The target was the AtuA-like ferredoxin-fold domain-containing protein.

Target sequence: MTTLGDLAHARAGDKGDTSILVVAPYELDDYARVDDVLRAERVAVHFGVDASHVTIHPVPRLGAFTVVVRARLDGGVTRSRAADPHGKTLSGHLLDLVVEG

Starting nanobody, numbered sequentially along the chain: EVQLVESGGGVVQPGGSLRLSCAASGFTFDDYWMSWVRQAPGKGPEWVSSIIDSEGFPLYADSVKGRFTISRDNSKNTLYLQMNSLRPEDTALYYCARDNIEELIENGYFSYDHSSQGTLVTVSS

Here is the predicted structure of the unmutated complex.
């Protein structure tokens, strides 16, 4: 079983009530594999939020992806739950996403 | 040389509107995230809004949601901030900035690598 963290590193920050994560594959050859996995629907299920709260923005010139997670559009998942489900940061939580390629 | 030049500030009554513009030159505008930041008298900088792709995907601070609209016109290399329903607490120096996404990717910090000088917005009766 391969996780996103086996292929990429991630960083997270906040802008207002929105979390912004950057995911960068360690190897450019894995960019397409990460692109296939890093889908709004999968990220939404993984974080326990509605898919309408997640957008994915590829940054191919930098070999990276930006993941935007809106936490408070309609009273959904709070930032505290997403930030620390098991003492992990939001980026660490995202990196547990399973890759099946 | 990267340049950002803002305009559109002024004095307006509460409930009024203003539109800020930020003209960009010296870089491929479409490729960059762009932000508006404000600084009220005696306070530190406060992030207002960002556009985070070439298509104009917007983010807003809670304090301005529903009242402010950020947009970009890539054909004119121009960033806009439409400010409606203005309140006295919106009084600040407003400046536009180019986000440094490389810093975010590498080090996890939001930062700006270029900023305009700012335009004063005063909301007062």
């Amino acid at each position: 079983m391969t996780t996103l963290g086996d292929l990429a590193h991630a960083r997270a920050g906040d802008k207002g009530d929105t979390s912004i994560l950057v995911v960068a594959p360690y190897e450019l050859d894995d960019y397409a594999r990460v692109d296939d996995v890093l889908r709004a629907e999968r990220v939404a299920v993984h974080f326990g939020v509605d898919a309408s709260h997640v957008t994915i923005h590829p940054v191919p010139r930098l070999g990276a992806f930006t993941v935007v997670v809106r936490a408070r559009l309609d009273g959904g998942v709070t930032r505290s739950r997403a930030a620390d489900p098991h003492g992990k940061t939001l980026s660490g939580h995202l990196l547990d996403l399973v890759v099946e390629g | 040389e990267v340049q950002l030049v803002e305009s559109g500030g002024g004095v307006v009554q509460p409930g009024g509107s203003l539109r800020l513009s930020c003209a960009a030159s010296g870089f491929t505008f479409d490729d960059y995230w762009m932000s508006w930041v404000r600084q009220a008298p005696g306070k530190g900088p406060e992030w207002v809004s960002s556009i985070i792709d070439s298509e104009g995907f917007p983010l807003y601070a809670d304090s301005v949601k529903g009242r402010f609209t950020i947009s970009r016109d890539n054909s004119k290399n121009t960033l806009y901030l439409q400010m409606n329903s203005l309140r006295p607490e919106d009084t600040a120096l407003y400046y536009c900035a180019r986000d440094n996404i490389e810093e975010l990717i590498e080090n996890g910090y939001f930062s700006y690598d270029h900023s305009s000088q700012g335009t004063l917005v005063t909301v007062s009766s």

All structures and effects on binding described here were predicted by computation, not measured.

The first mutant changed the binder's L to R at position 59, F to R at 110 and Y to P at 112. On the target, L59 had touched T18 and I20, F110 had covered G13, D14, K15 and I20, and Y112 had hydrogen-bonded to K15. Predicted binding was far weaker. No reliable complex emerged, perhaps because charges replaced hydrophobic contacts while proline constrained the loop.

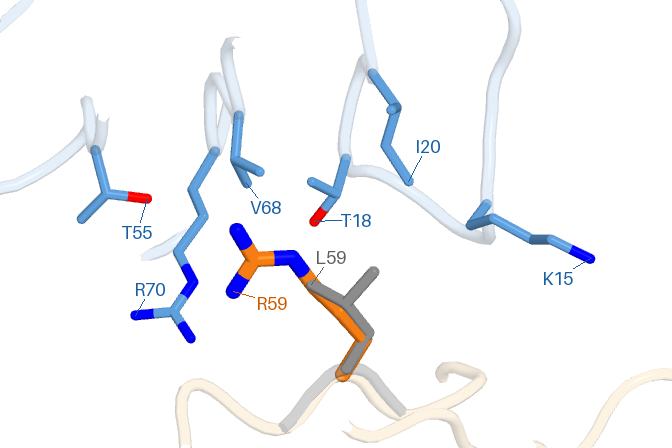
L to R at position 59, overlaid on the earlier pose, with the old side chain gray, the new one orange and target residues, including T18 and I20, blue. Throughout, dashed lines are the polar contacts of just the one model drawn; the text follows the consensus of the predictions, so the two can differ.

Next came E to G at position 55, I to F at 101 and N to T at 107. E55 had lacked a steady partner, I101 had rested against target L62, and N107 had grazed target R11. This mutant scored below the starting design. Its placement was uncertain, and no single substitution could be blamed.

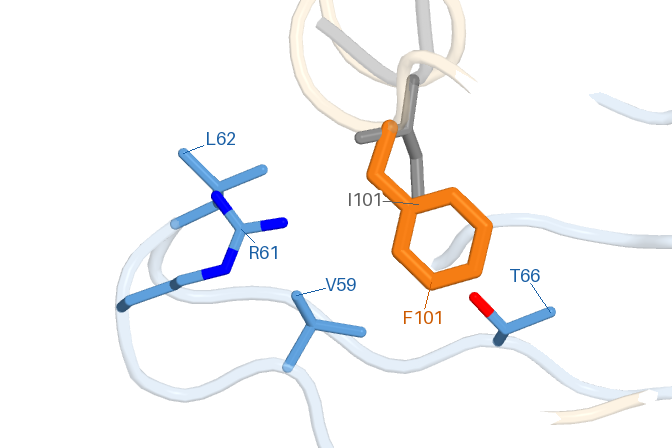
I to F at position 101, near target V59, R61 and L62.

Another mutant combined I to V at position 105, N to D at 107 and F to V at 110. I105 had contacted target V22, L62 and A64, while N107 skimmed target R11 and F110 covered target G13 to K15 and I20. It was predicted to bind far worse than the start. It found no dependable position, possibly because the smaller valines left gaps.

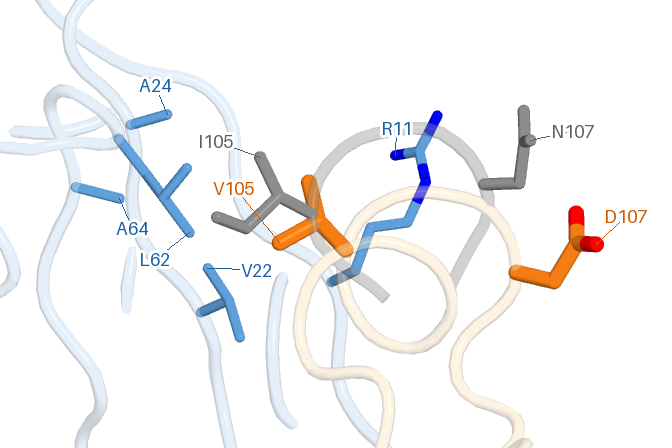
I to V at position 105 and N to D at 107, with target R11, V22 and L62.

The substitutions E to R at position 55, I to L at 105 and E to N at 106 followed. E55 had no lasting contact, I105 lay against target V22, L62 and A64, and E106 made a backbone hydrogen bond to target R11. Predicted binding was stronger, and this became the running best. L105 met target H9, V22 and A24, N106 only brushed R11, and R55 stayed unpartnered. Leucine's different branching may have fitted better, though its effect was not isolated.

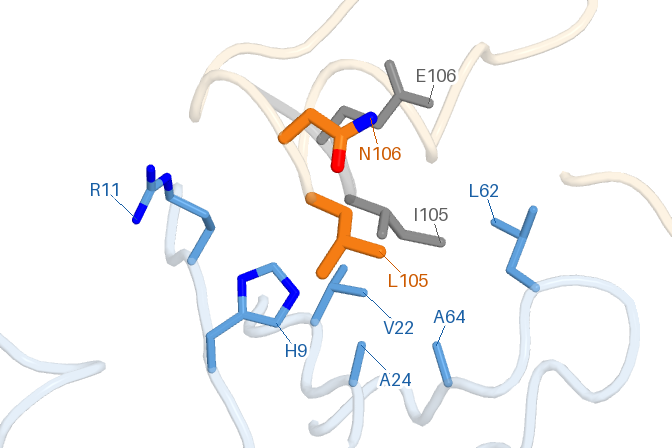
I to L at position 105 and E to N at 106, with target H9, R11, V22 and A24.

On that background, F to N at position 57 replaced a ring lying against target T55 and H57. The mutant scored below the running best. N57 kept only H57, and binder L59 lost target I20, although binder D99 gained a salt bridge to target K15 and I101 reached target V22. A small amide probably covered this strand less well than a ring.

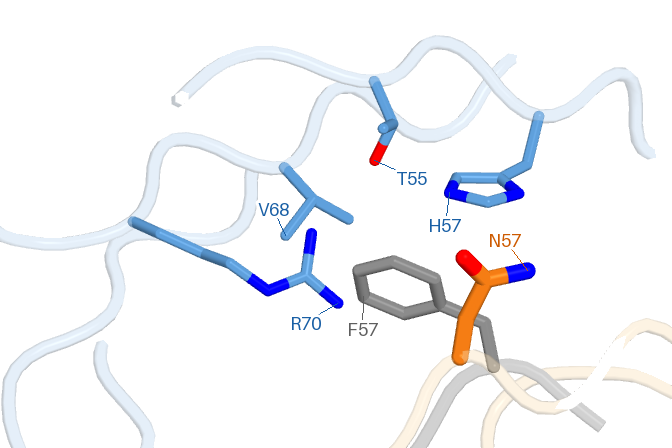
F to N at position 57, beside target T55 and H57.

Three neighbors then changed together: L to E at position 104, L to E at 105 and N to W at 106. Both leucines had touched target V22, L105 also met H9 and A24, and N106 had brushed target R11. Predicted binding was much weaker. The complex was poorly defined, plausibly because burying carboxylates against nonpolar residues costs them their water without supplying a partner.

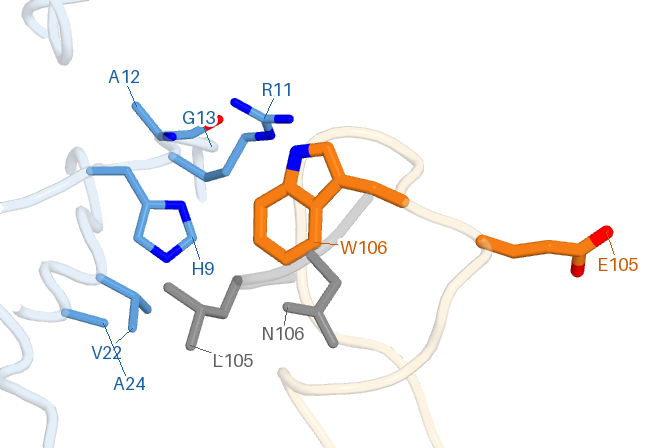
L to E at position 105 and N to W at 106, overlaid on the earlier pose near target H9, R11 and V22.

A single substitution, L to M at position 104, altered a contact with target V22. It scored about level with the running best and was not kept. M104 lay against target R11 and A12 instead, while binder I101 picked up V22, suggesting an even trade.

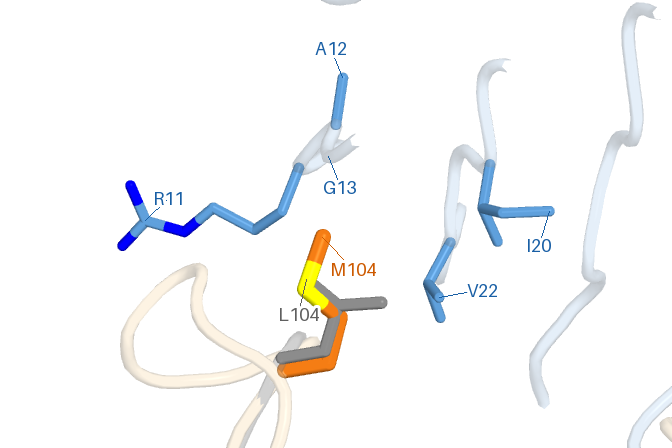
L to M at position 104, among target R11, A12 and V22.

The next mutant carried W to L at position 33, L to D at 105 and F to Q at 110. On the target, W33 had contacted I20 and T66; L105, H9, V22 and A24; and F110, G13 to K15 and I20. It scored far below the running best. The binder shifted, with L33 against target K15 and I20, while D105 and Q110 made only glancing contacts and binder K65 lost its salt bridge to target D17. Reduced hydrophobic coverage was a likely cause.

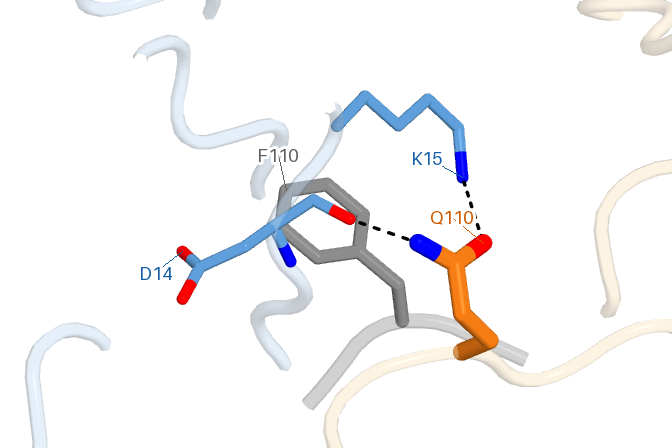
F to Q at position 110, near target D14 and K15, with the old binder overlaid on the new pose.

I to H at position 101 exchanged a side chain nestled against target V59 and L62. This alone made predicted binding far weaker. No trustworthy arrangement remained, suggesting that a polar imidazole suited this aliphatic patch poorly.

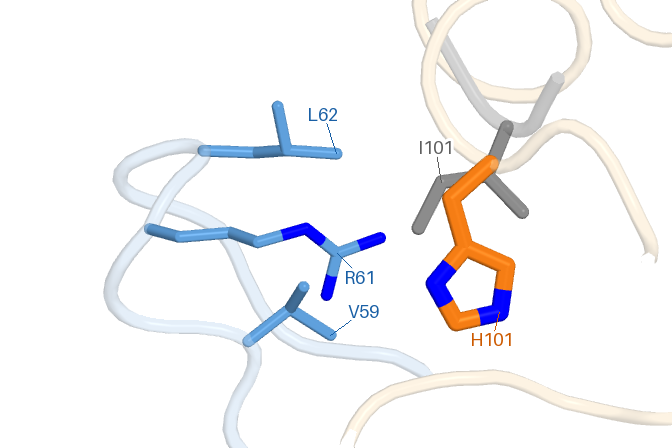
I to H at position 101, beside target V59, R61 and L62.

W to F at position 33 was joined by L to G at 104 and L to V at 105. The tryptophan had touched target I20 and T66, and the leucines had shared target V22. The mutant was predicted to bind much worse. It could not be placed reliably; all three side chains shrank, and glycine may also have loosened the loop.

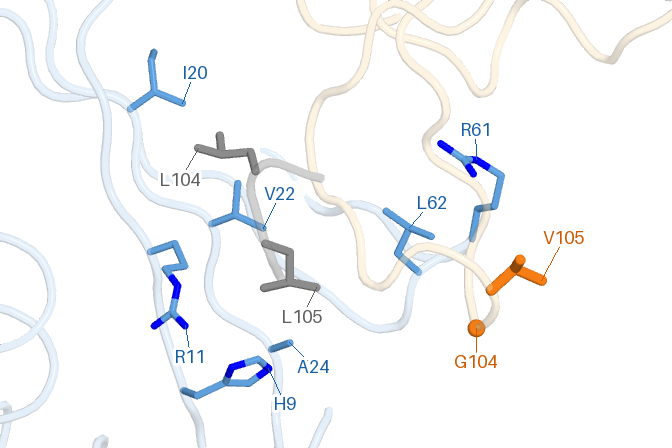
L to G at position 104 and L to V at 105, overlaid on the earlier pose near target H9, V22 and A24.

Then came W to S at position 33, L to M at 105 and G to E at 108. W33 had covered target I20 and T66, L105 had met target H9, V22 and A24, and G108 had skirted target R11 and A12. Predicted binding fell steeply. The binding geometry was uncertain, but losing the large ring or crowding the glycine site could have contributed.

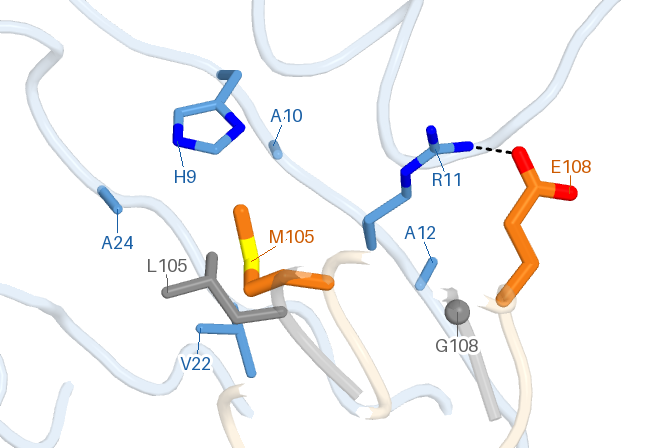
L to M at position 105 and G to E at 108, with target H9, R11, A12 and V22.

F to L at position 110 replaced the ring spanning target G13, D14, K15 and I20. Predicted binding was essentially unchanged, and the running best kept phenylalanine. L110 reached only G13 and D14. Binder W33 and S50 gained target K15 and W47 gained target G16, perhaps offsetting contacts lost with target I20 and H57.

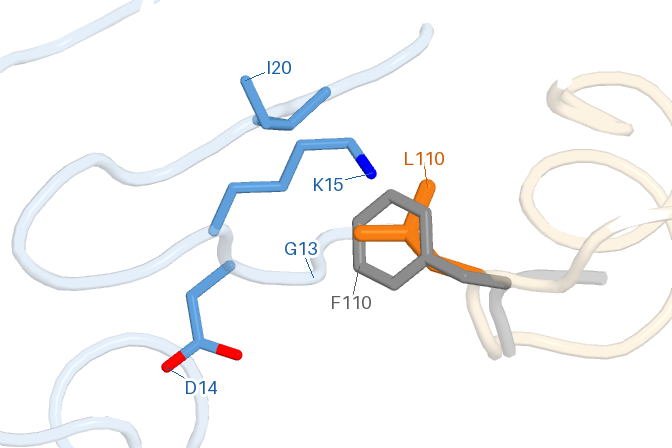
F to L at position 110, against target G13, D14, K15 and I20.

A further mutant brought I to L at position 52, E to M at 102 and L to Y at 104. The old residues had touched target H57, L62 and V22, respectively. It scored far below the running best. With no credible complex, the contacts could not explain why.

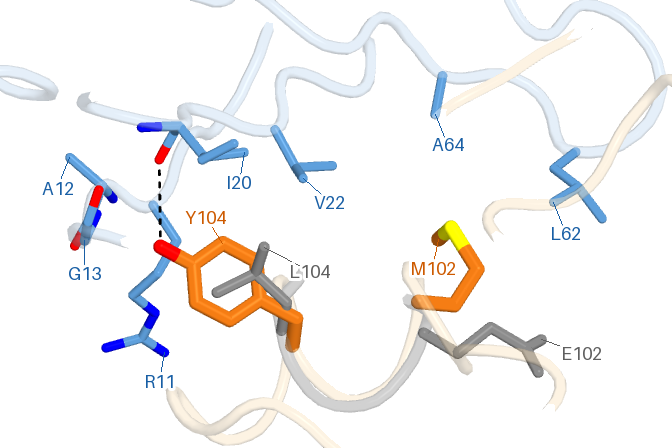
E to M at position 102 and L to Y at 104, with target R11, V22 and L62.

F to S at position 57 came with E to K at 102 and N to Q at 107. F57 had leaned on target T55 and H57, E102 on target L62, and N107 lightly on target R11. Predicted binding was weaker. All three new residues made only marginal contact. Losing the ring matched the earlier result at 57, and lysine may also have been unwelcome near target R61.

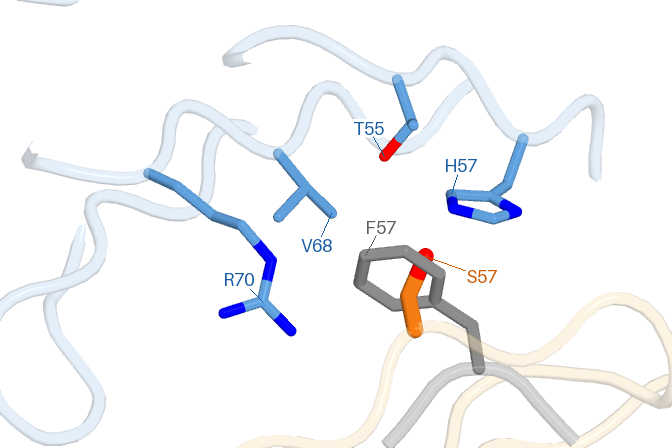
F to S at position 57, near target T55, H57 and R70.

F to N at position 57 returned alongside I to Q at 101 and G to W at 108. On the target, F57 had met T55 and H57, I101 had met V59 and L62, and G108 had grazed R11 and A12. The mutant was predicted to bind far worse. Its placement was unresolved, though polar residues at 57 and 101 had each already been unfavorable alone.

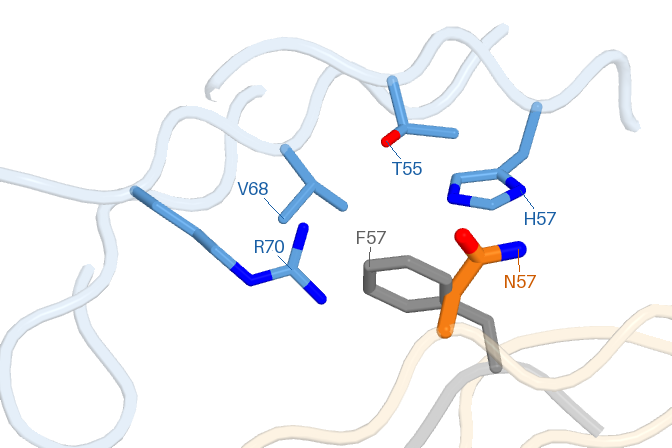
F to N at position 57, with target T55, H57 and V68.

G to W at position 108 was also tested alone, at the edge of target R11 and A12. It scored far below the running best. No convincing complex formed, so the site may have lacked room for an indole or needed a backbone shape that glycine adopts easily.

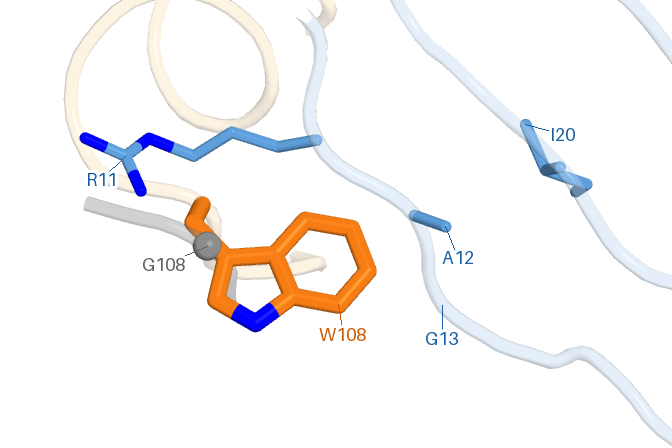
G to W at position 108, beside target R11, A12 and G13.

L to F at position 104 changed a leucine resting on target V22. The mutant was predicted to bind better and became the running best. F104 retained V22 while reaching target R11, A12 and G13. Binder W33 also gained V22, and E102 formed a salt bridge with target R61. The broad ring apparently spanned surfaces that leucine and methionine had reached only separately.

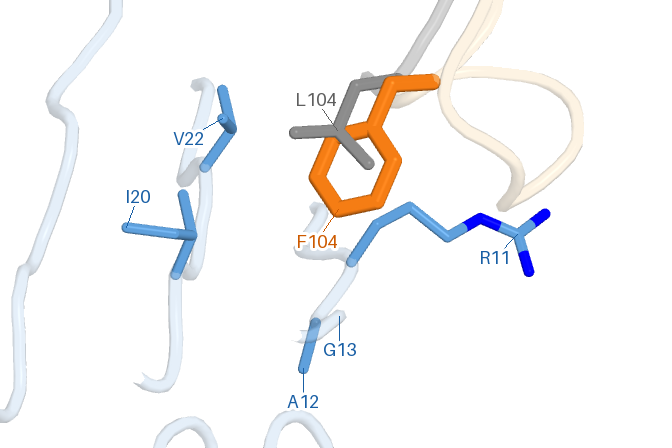
L to F at position 104, among target R11, A12, G13 and V22.

That design received R to E at position 55, I to L at 101 and N to E at 106. R55 had no steady partner, I101 now touched target V22 and L62, and N106 made a backbone hydrogen bond to target R11. The mutant scored above the running best and replaced it. L101 contacted target V59 and L62, E106 kept the hydrogen bond, E55 remained free, and L105 lost target H9. Leucine's fit or the added negative charge may have helped, but the contacts did not settle which.

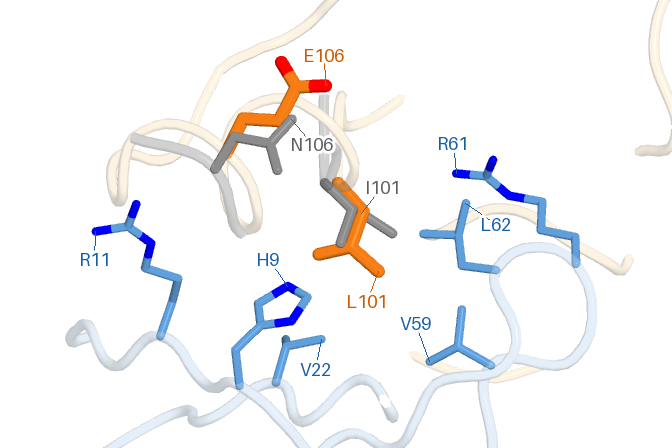
I to L at position 101 and N to E at 106, with target R11, V59 and L62.

This was the best design overall, with a confidently modelled interface and far stronger predicted binding than the start. Positions 55 and 106 had reverted, leaving I to L at position 101, L to F at 104 and I to L at 105.

Final sequence: EVQLVESGGGVVQPGGSLRLSCAASGFTFDDYWMSWVRQAPGKGPEWVSSIIDSEGFPLYADSVKGRFTISRDNSKNTLYLQMNSLRPEDTALYYCARDNLEEFLENGYFSYDHSSQGTLVTVSS

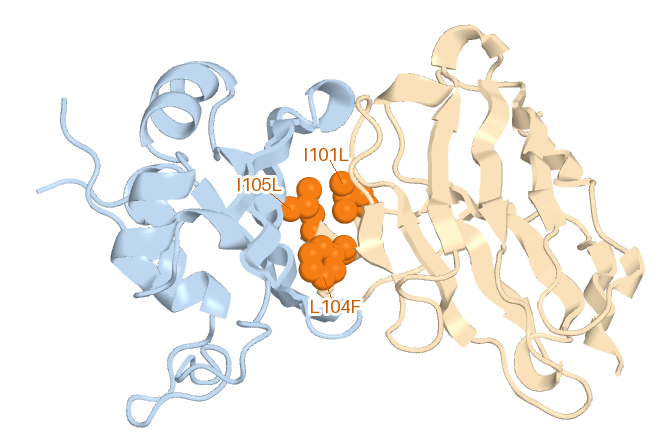
The final complex, with the target pale blue, the binder pale orange and side chains differing from the start as orange spheres.

The predictions favored a hydrophobic binder loop: leucine at 101 against target V59 and L62, phenylalanine at 104 across target R11 to G13 and V22, leucine at 105 on target V22 and A24, and phenylalanine or leucine at 110 over target G13 and D14. They also favored an aromatic ring at 57 against target T55 and H57, and probably tryptophan at 33 over target I20 and T66, although it was never changed alone. Around this core, the best design kept salt bridges from binder E102 to target R61 and binder K65 to target D17, plus backbone hydrogen bonds to target R11 and R61. The predictions argued against histidine at 101, small polar residues at 57 and bulk in place of G108, and, from combined substitutions only, against charged or smaller side chains at 104, 105 and 110.